The target is Glycine-rich protein 2-like, or possibly one domain of it: MAAERAKGTVKWFNGSKGFGFISPDDGGQDLFVHHSSVKADGFPNLKDGDAVEFTVGTDNDGRAKAIDL

The starting design is a 92-residue minibinder: DEESEDSEEDAREILRRFKETISEVIEKAKEAKRKGKSEEEIKKLIKQAKNNLGWLKEFIEEVDDDFSDEFKRAAKEYIEEVLAEIEEIAKQ

Computed backbone of the complex, before any changes:
Amino acid sequence: MAAERAKGTVKWFNGSKGFGFISPDDGGQDLFVHHSSVKADGFPNLKDGDAVEFTVGTDNDGRAKAIDL
Amino acid sequence: DEESEDSEEDAREILRRFKETISEVIEKAKEAKRKGKSEEEIKKLIKQAKNNLGWLKEFIEEVDDDFSDEFKRAAKEYIEEVLAEIEEIAKQ
Repeated sequence: MAAERAKGTVKWFNGSKGFGFISPDDGGQDLFVHHSSVKADGFPNLKDGDAVEFTVGTDNDGRAKAIDL
Repeated sequence: DEESEDSEEDAREILRRFKETISEVIEKAKEAKRKGKSEEEIKKLIKQAKNNLGWLKEFIEEVDDDFSDEFKRAAKEYIEEVLAEIEEIAKQ
């Protein structure tokens, strides 16, 4: 199945710890984001309210998260 | 010292933001149950809350022992409160 790109905004992101949450534009669930899923030129520049594009992925336990930012 | 104090203050802000994020989902689940929404919709919201709680637990495990026992206790108490709320929503 092809990965679908979604758009949203950074709900909050803590640059020190390198994680936060994304609010999808479509009103879906807020999604965890870890800095390792952000292109090197995007981290640590994520700020609350930034517009982002991402793919919805899952971790090893099946938890939804934002990846490929 | 200032650097250690800034790190713990940062962790308290993260906990506050986790609480906001998780509580929003819990309130949505409570509202959905109150409005008689489908079991599927309520289960989806509960899963979202559990997933977010899992991320919080991982953050707490990553926190250095340099942080106060008071911070760690507060985080644990919140997690227990959320788990109890989830159980009540799933039971009703």

The site is a strand surface where the target's W12, F19, F21 and F32 lie among polar and charged residues such as K11, D30, D48, D59 and R63. The binder meets it with helix 1, including R17, F18 and T21, and helix 2, including W55, E58 and F59. All structures and binding effects here are computed predictions, not laboratory measurements. Changes always refer to the binder.

## Variant 1: W55Y, D69R

Together, W55Y and D69R are predicted to be neutral. On helix 2, tyrosine keeps tryptophan's packing against target F32 and R63, and swaps packing on target D59 for a hydrogen bond, so a smaller aromatic seems adequate. Position 69, on helix 3, has no lasting target contact either way. The starting design remains the current lead.

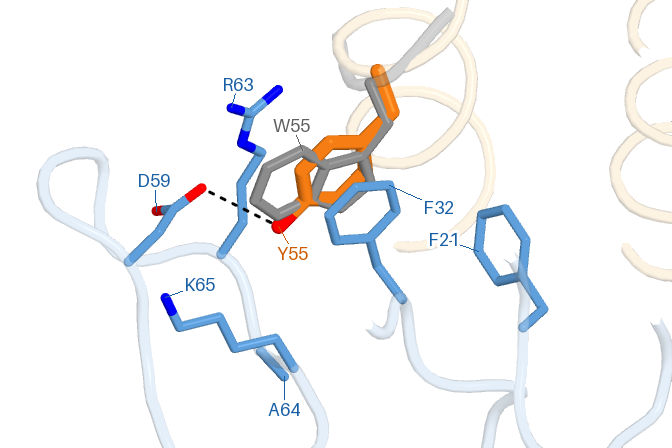
W55Y near target F32, D59 and R63, with the old side chain gray, the new one orange and target residues blue. Only one of the repeated predictions is pictured each time, with dashes for its possible hydrogen bonds; the text counts only contacts that most of the models share.

## Variant 2: W55V, F59M

With W55V and F59M, the design is a poorer predicted binder. V55 reaches only target F32, while M59 keeps target F19 but loses target K17. The binder's D66 and F67 pick up that lysine, but E58 now sits near the like-charged target D59. Removing both aromatic rings probably leaves this surface less well covered.

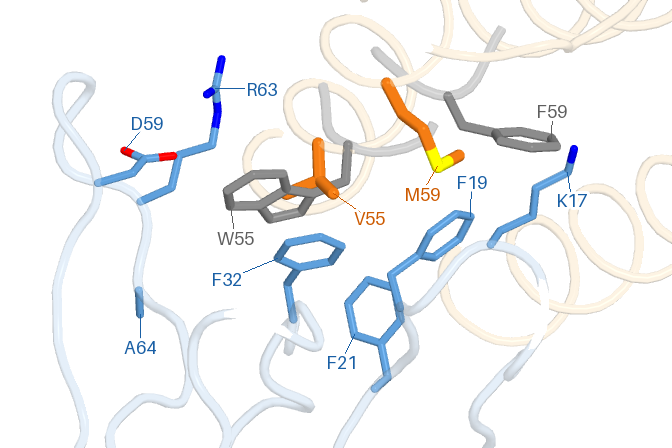
W55V and F59M beside target K17, F19, F32, D59 and R63.

## Variant 3: E24Q, E58Y

The combination of E24Q and E58Y ranks worse. On helix 1, Q24 removes a like-charge pairing with target D30 but reduces the salt bridge with target K11 to a hydrogen bond. Y58 gives up the bridge to target R63 altogether. A new bridge from binder D66 to target K17 apparently cannot compensate.

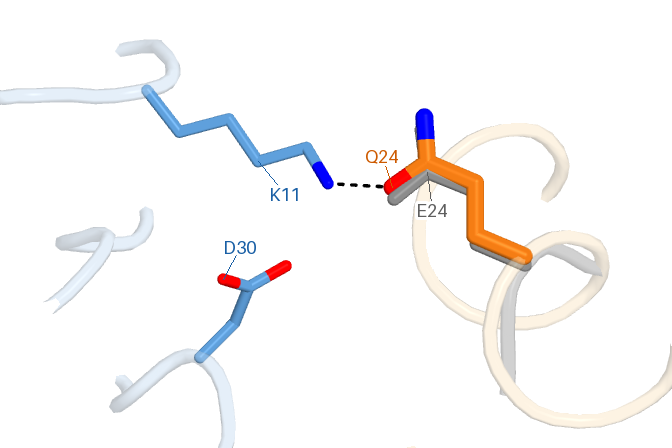
E24Q with target K11 and D30.

## Variant 4: R17K, K28R

R17K with K28R leaves the ranking about level. The new lysine still lies against target W12 but loses arginine's salt bridge to target D48, and R28 only grazes target G27. That bridge may be dispensable, and the current lead stays.

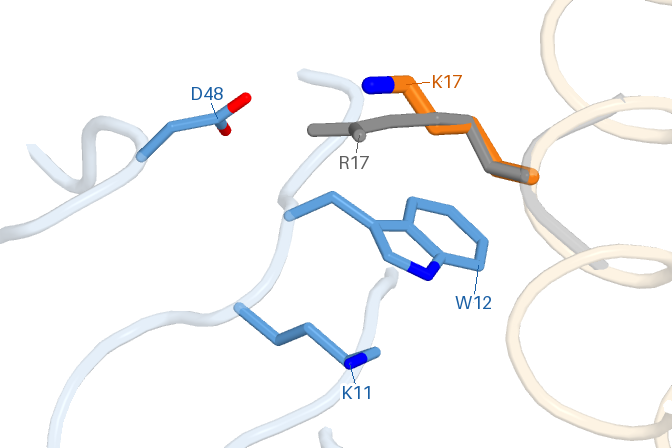
R17K near target K11, W12 and D48.

## Variant 5: E8L, V63L

E8L plus V63L ranks better and becomes the current lead. Neither position 8 in helix 1 nor position 63 in a loop holds a steady target contact, before or after, so the contacts don't explain the gain. Leucine might help the binder's own fold.

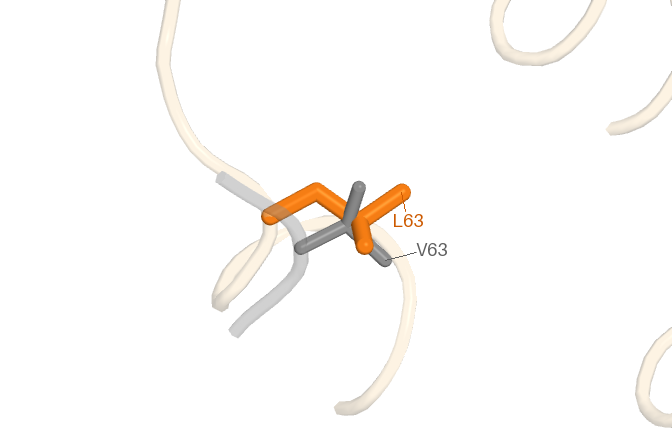
V63L, with no target residue close enough to draw.

## Variant 6: R17Y, Q48Y

R17Y and Q48Y together are inferior by the score. Y17 trades the target D48 salt bridge for wider packing across target K11, W12 and F21 and a hydrogen bond to target D30. On helix 2, Y48 stays on target Q29 and bonds to the backbone of D30.

Despite these and other gains, binder F18 loses target W12, and binder T21 loses target W12 and F21. The ring at 17 may be displacing its neighbors.

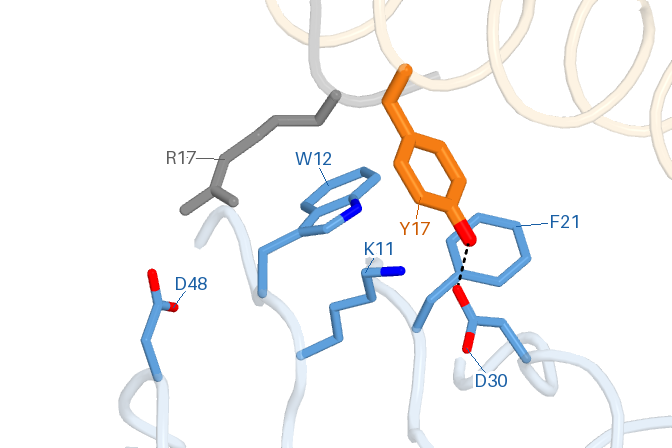
R17Y among target K11, W12, F21, D30 and D48.

## Variant 7: F18E, N51D

Pairing F18E with N51D gives a much poorer predicted binder. F18 lies against target W12, F19 and F21. Glutamate loses F19 and puts a charge into this aromatic patch, where shedding its water is probably costly. Binder T21 and F59 also lose packing. On helix 2, D51 stays on target R63 and adds a hydrogen bond to the backbone of target A64, which makes F18E the likelier cause.

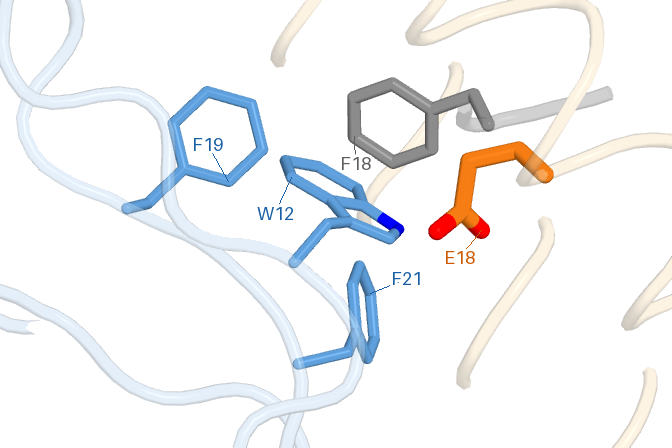
F18E against target W12, F19 and F21.

## Variant 8: S7Q, T21I, N51D

The trio S7Q, T21I and N51D is predicted to be beneficial, and all three join the current lead. I21 replaces threonine's hydrogen bond to target W12 with packing across target K11, W12 and F21, a plausible fit for a nonpolar side chain, although binder F18 leaves W12. D51 keeps target R63, now with a complementary charge, and Q7 makes no steady contact.

Nearby, binder K47 bonds to the backbone of target G62, and the backbone of binder G54 bonds to target R63. No single change can be credited.

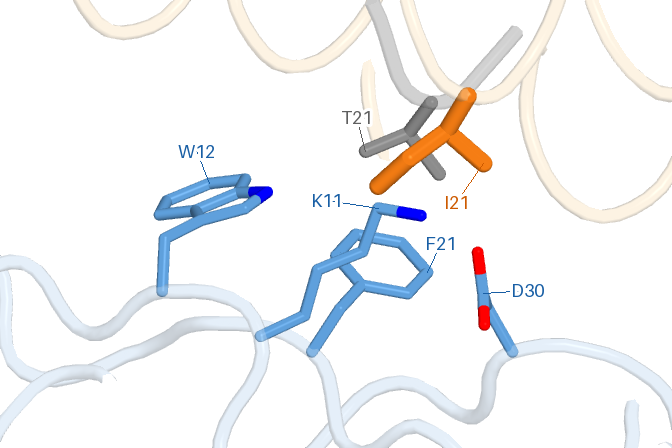
T21I beside target K11, W12, F21 and D30.

## Variant 9: K47P, E58N

K47P with E58N ranks far lower. P47 loses the bond to target G62, and proline, lacking a backbone NH, probably distorts helix 2. N58 escapes the like charges of target D59 and D61, but it barely reaches target R63, glutamate's salt-bridge partner. Either change could be responsible.

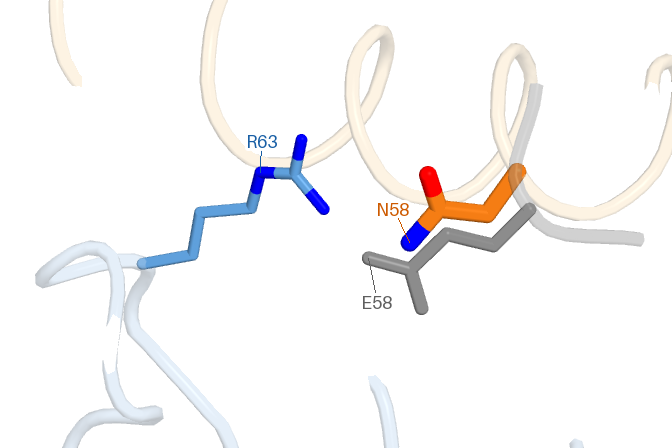
E58N near target R63.

## Variant 10: Q48Y, G54E

Q48Y and G54E are predicted to be strongly deleterious as a pair. Y48 rests on target Q29 as glutamine does. E54 presses against target R63, and the backbone hydrogen bond from that position disappears. The charges look compatible, so the trouble may be space, with glycine letting helix 2 approach more closely.

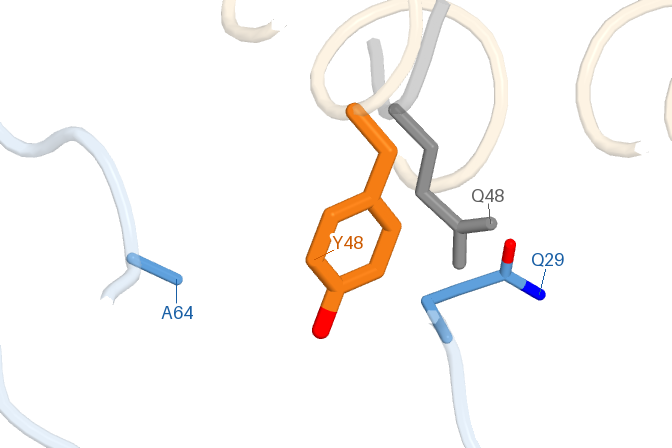
Q48Y with target Q29 and A64.

## Variant 11: R17W, W55L

The design carrying R17W and W55L ranks far worse. It has no reliably predicted binding arrangement, so new contacts cannot be read. In the current lead, R17 engages target W12 and D48, while W55 spans target F32, D59, R63 and K65. Added bulk at 17 or the missing ring at 55 could each upset the fit.

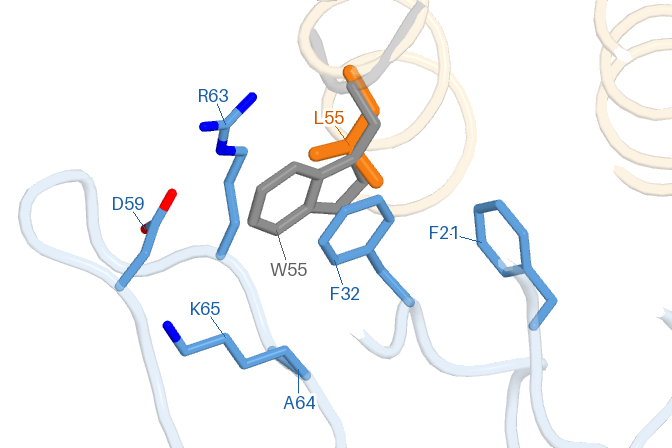
W55L laid onto the earlier design's pose, near target F32, D59, R63 and K65.

## Variant 12: F18N, I21F

F18N combined with I21F is far inferior by the score, and its placement on the target is uncertain. In the current lead, F18 covers target F19 and F21, and I21 covers target K11, W12 and F21. Polar asparagine probably suits those rings poorly, and a ring at 21 may not make up for it.

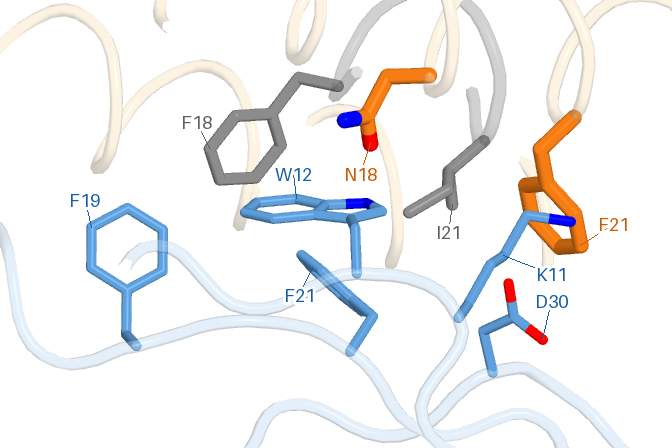
I21F and F18N by target K11, W12, F19 and F21.

## Variant 13: R17Y, Q48Y

On the current lead, R17Y and Q48Y are predicted to be neutral. Y17 again drops target D48, packs on target W12 and F21, and bonds to target D30. Y48 repeats its contacts with target Q29 and the D30 backbone.

Binder I21 loses target K11 but holds W12 and F21, which T21 loses in variant 6. That may be why the same pair is tolerated here, though the current lead is unchanged.

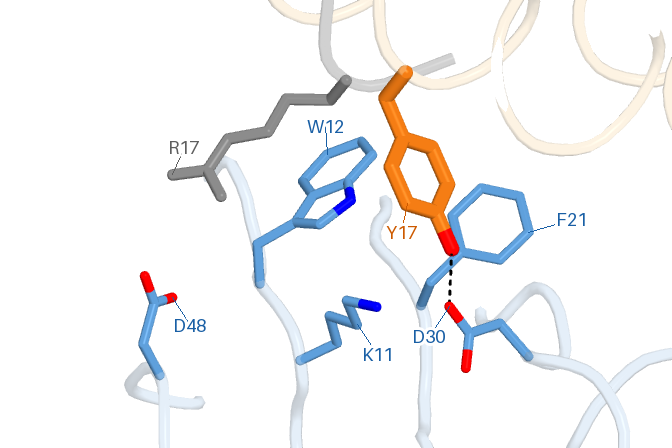
R17Y near target W12, F21, D30 and D48.

## Variant 14: R17L, E58P

R17L plus E58P makes a much poorer predicted binder. L17 keeps target W12 but loses the D48 bridge, as lysine does at little apparent cost in variant 4. Suspicion therefore falls on P58, which loses the target R63 bridge and may bend helix 2. Consistent with that, binder G54 and F59 lose their holds on target R63 and K17, respectively.

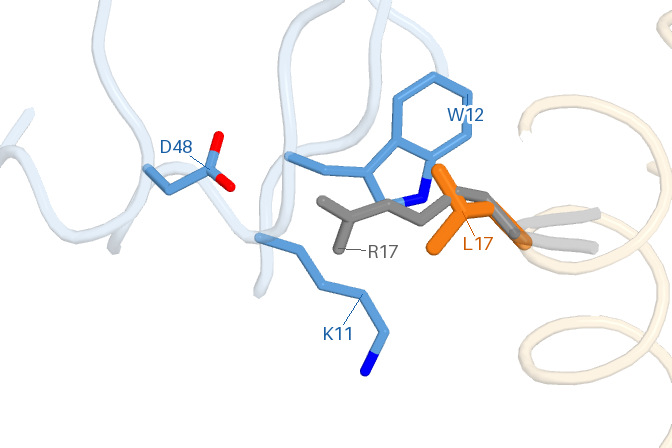
R17L beside target K11, W12 and D48.

## Variant 15: I21M, K47N

I21M with K47N ranks about the same, so the current lead stands. Methionine covers target K11, W12 and F21 just as isoleucine does, and binder I14 and F18 gain contact with W12. N47 gives up the bond to target G62, which hints that losing this bond is not enough to explain variant 9.

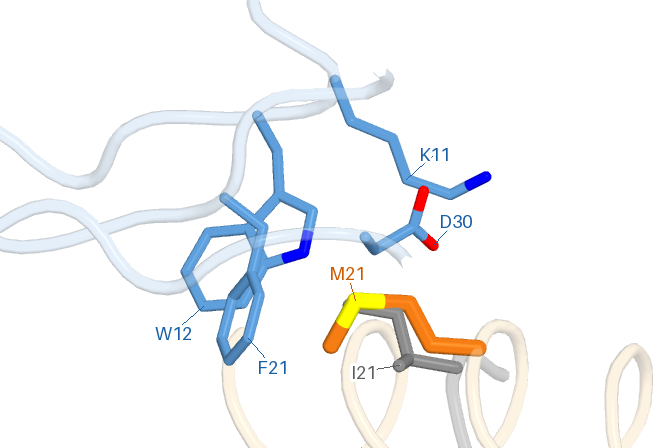
I21M against target K11, W12 and F21.

## Variant 16: Q48T, W55Y

Q48T and W55Y give a better predicted binder, which becomes the current lead. The shorter T48 stays on target Q29, joined by binder L45. Y55 loses target K65, keeps F32, D59 and R63, and adds hydrogen bonds to the target backbone at R63 and A64. Binder D51 also bonds to the A64 backbone, while the E24 bridge to target K11 and the G54 bond to target R63 vanish.

Tyrosine's hydroxyl may anchor the ring usefully. However, W55Y is part of a neutral pair in variant 1, so the gain may depend on T48 or earlier changes.

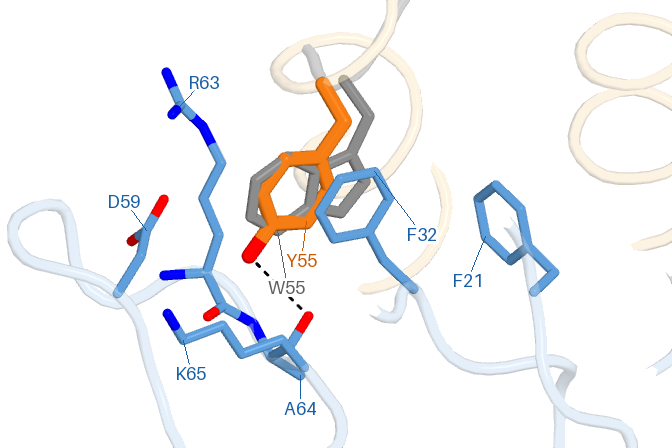
W55Y with target F32, D59, R63, A64 and K65.

## Variant 17: F18L, V25I, D51P

F18L, V25I and D51P together rank far lower, with no dependable model of the complex. Leucine removes the ring facing target F19 and F21. Proline may disrupt helix 2 where D51 engages target R63 and A64. V25 only brushes target Q29, making V25I the least likely cause.

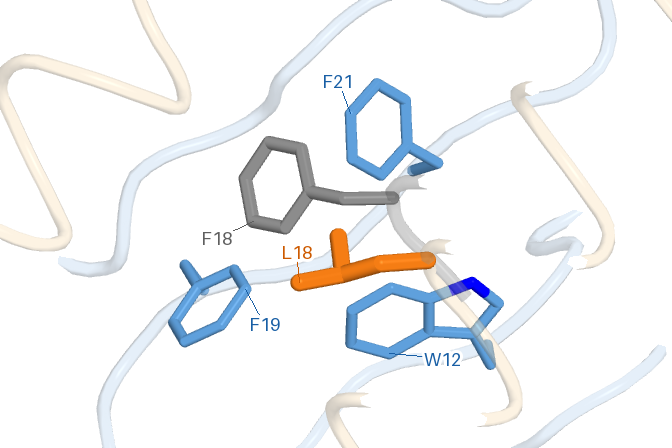
F18L near target W12, F19 and F21.

## The resulting design

The best design overall is variant 16: DEESEDQLEDAREILRRFKEIISEVIEKAKEAKRKGKSEEEIKKLIKTAKDNLGYLKEFIEELDDDFSDEFKRAAKEYIEEVLAEIEEIAKQ

It carries S7Q, E8L, T21I, Q48T, N51D, W55Y and V63L, ranks far higher than the starting design, and has a confidently predicted interface.

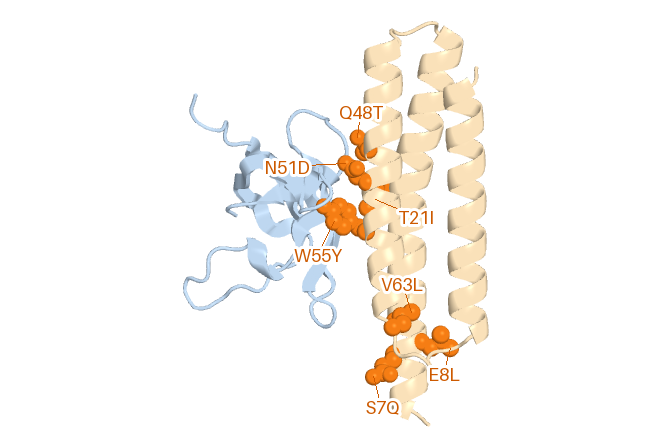
The final complex, with the target pale blue, the binder pale orange and side chains that differ from the start as orange spheres.

## What this target wants

The predictions favor nonpolar cover for the target's W12, F19 and F21, supplied by binder I14, F18, F59 and isoleucine or methionine at 21. Every variant replacing F18 ranks far worse, although other changes always accompany it. Binder R17 adds packing on target W12, and its salt bridge appears optional. At the edges, binder D10 bonds to target N14 and S16, and L45 and T48 rest on target Q29.

Around target F32 and R63, the predictions favor an aromatic at binder position 55, with tyrosine able to reach the target backbone. They also favor aspartate at 51, glycine at 54 and glutamate at 58, whose bridge to R63 seems worth the nearby like charges.

Since changes always come in groups, each preference is an inference. The predictions argue against polar or charged residues at 18, aliphatic residues at 55, a bulky side chain at 54 and proline in helix 2.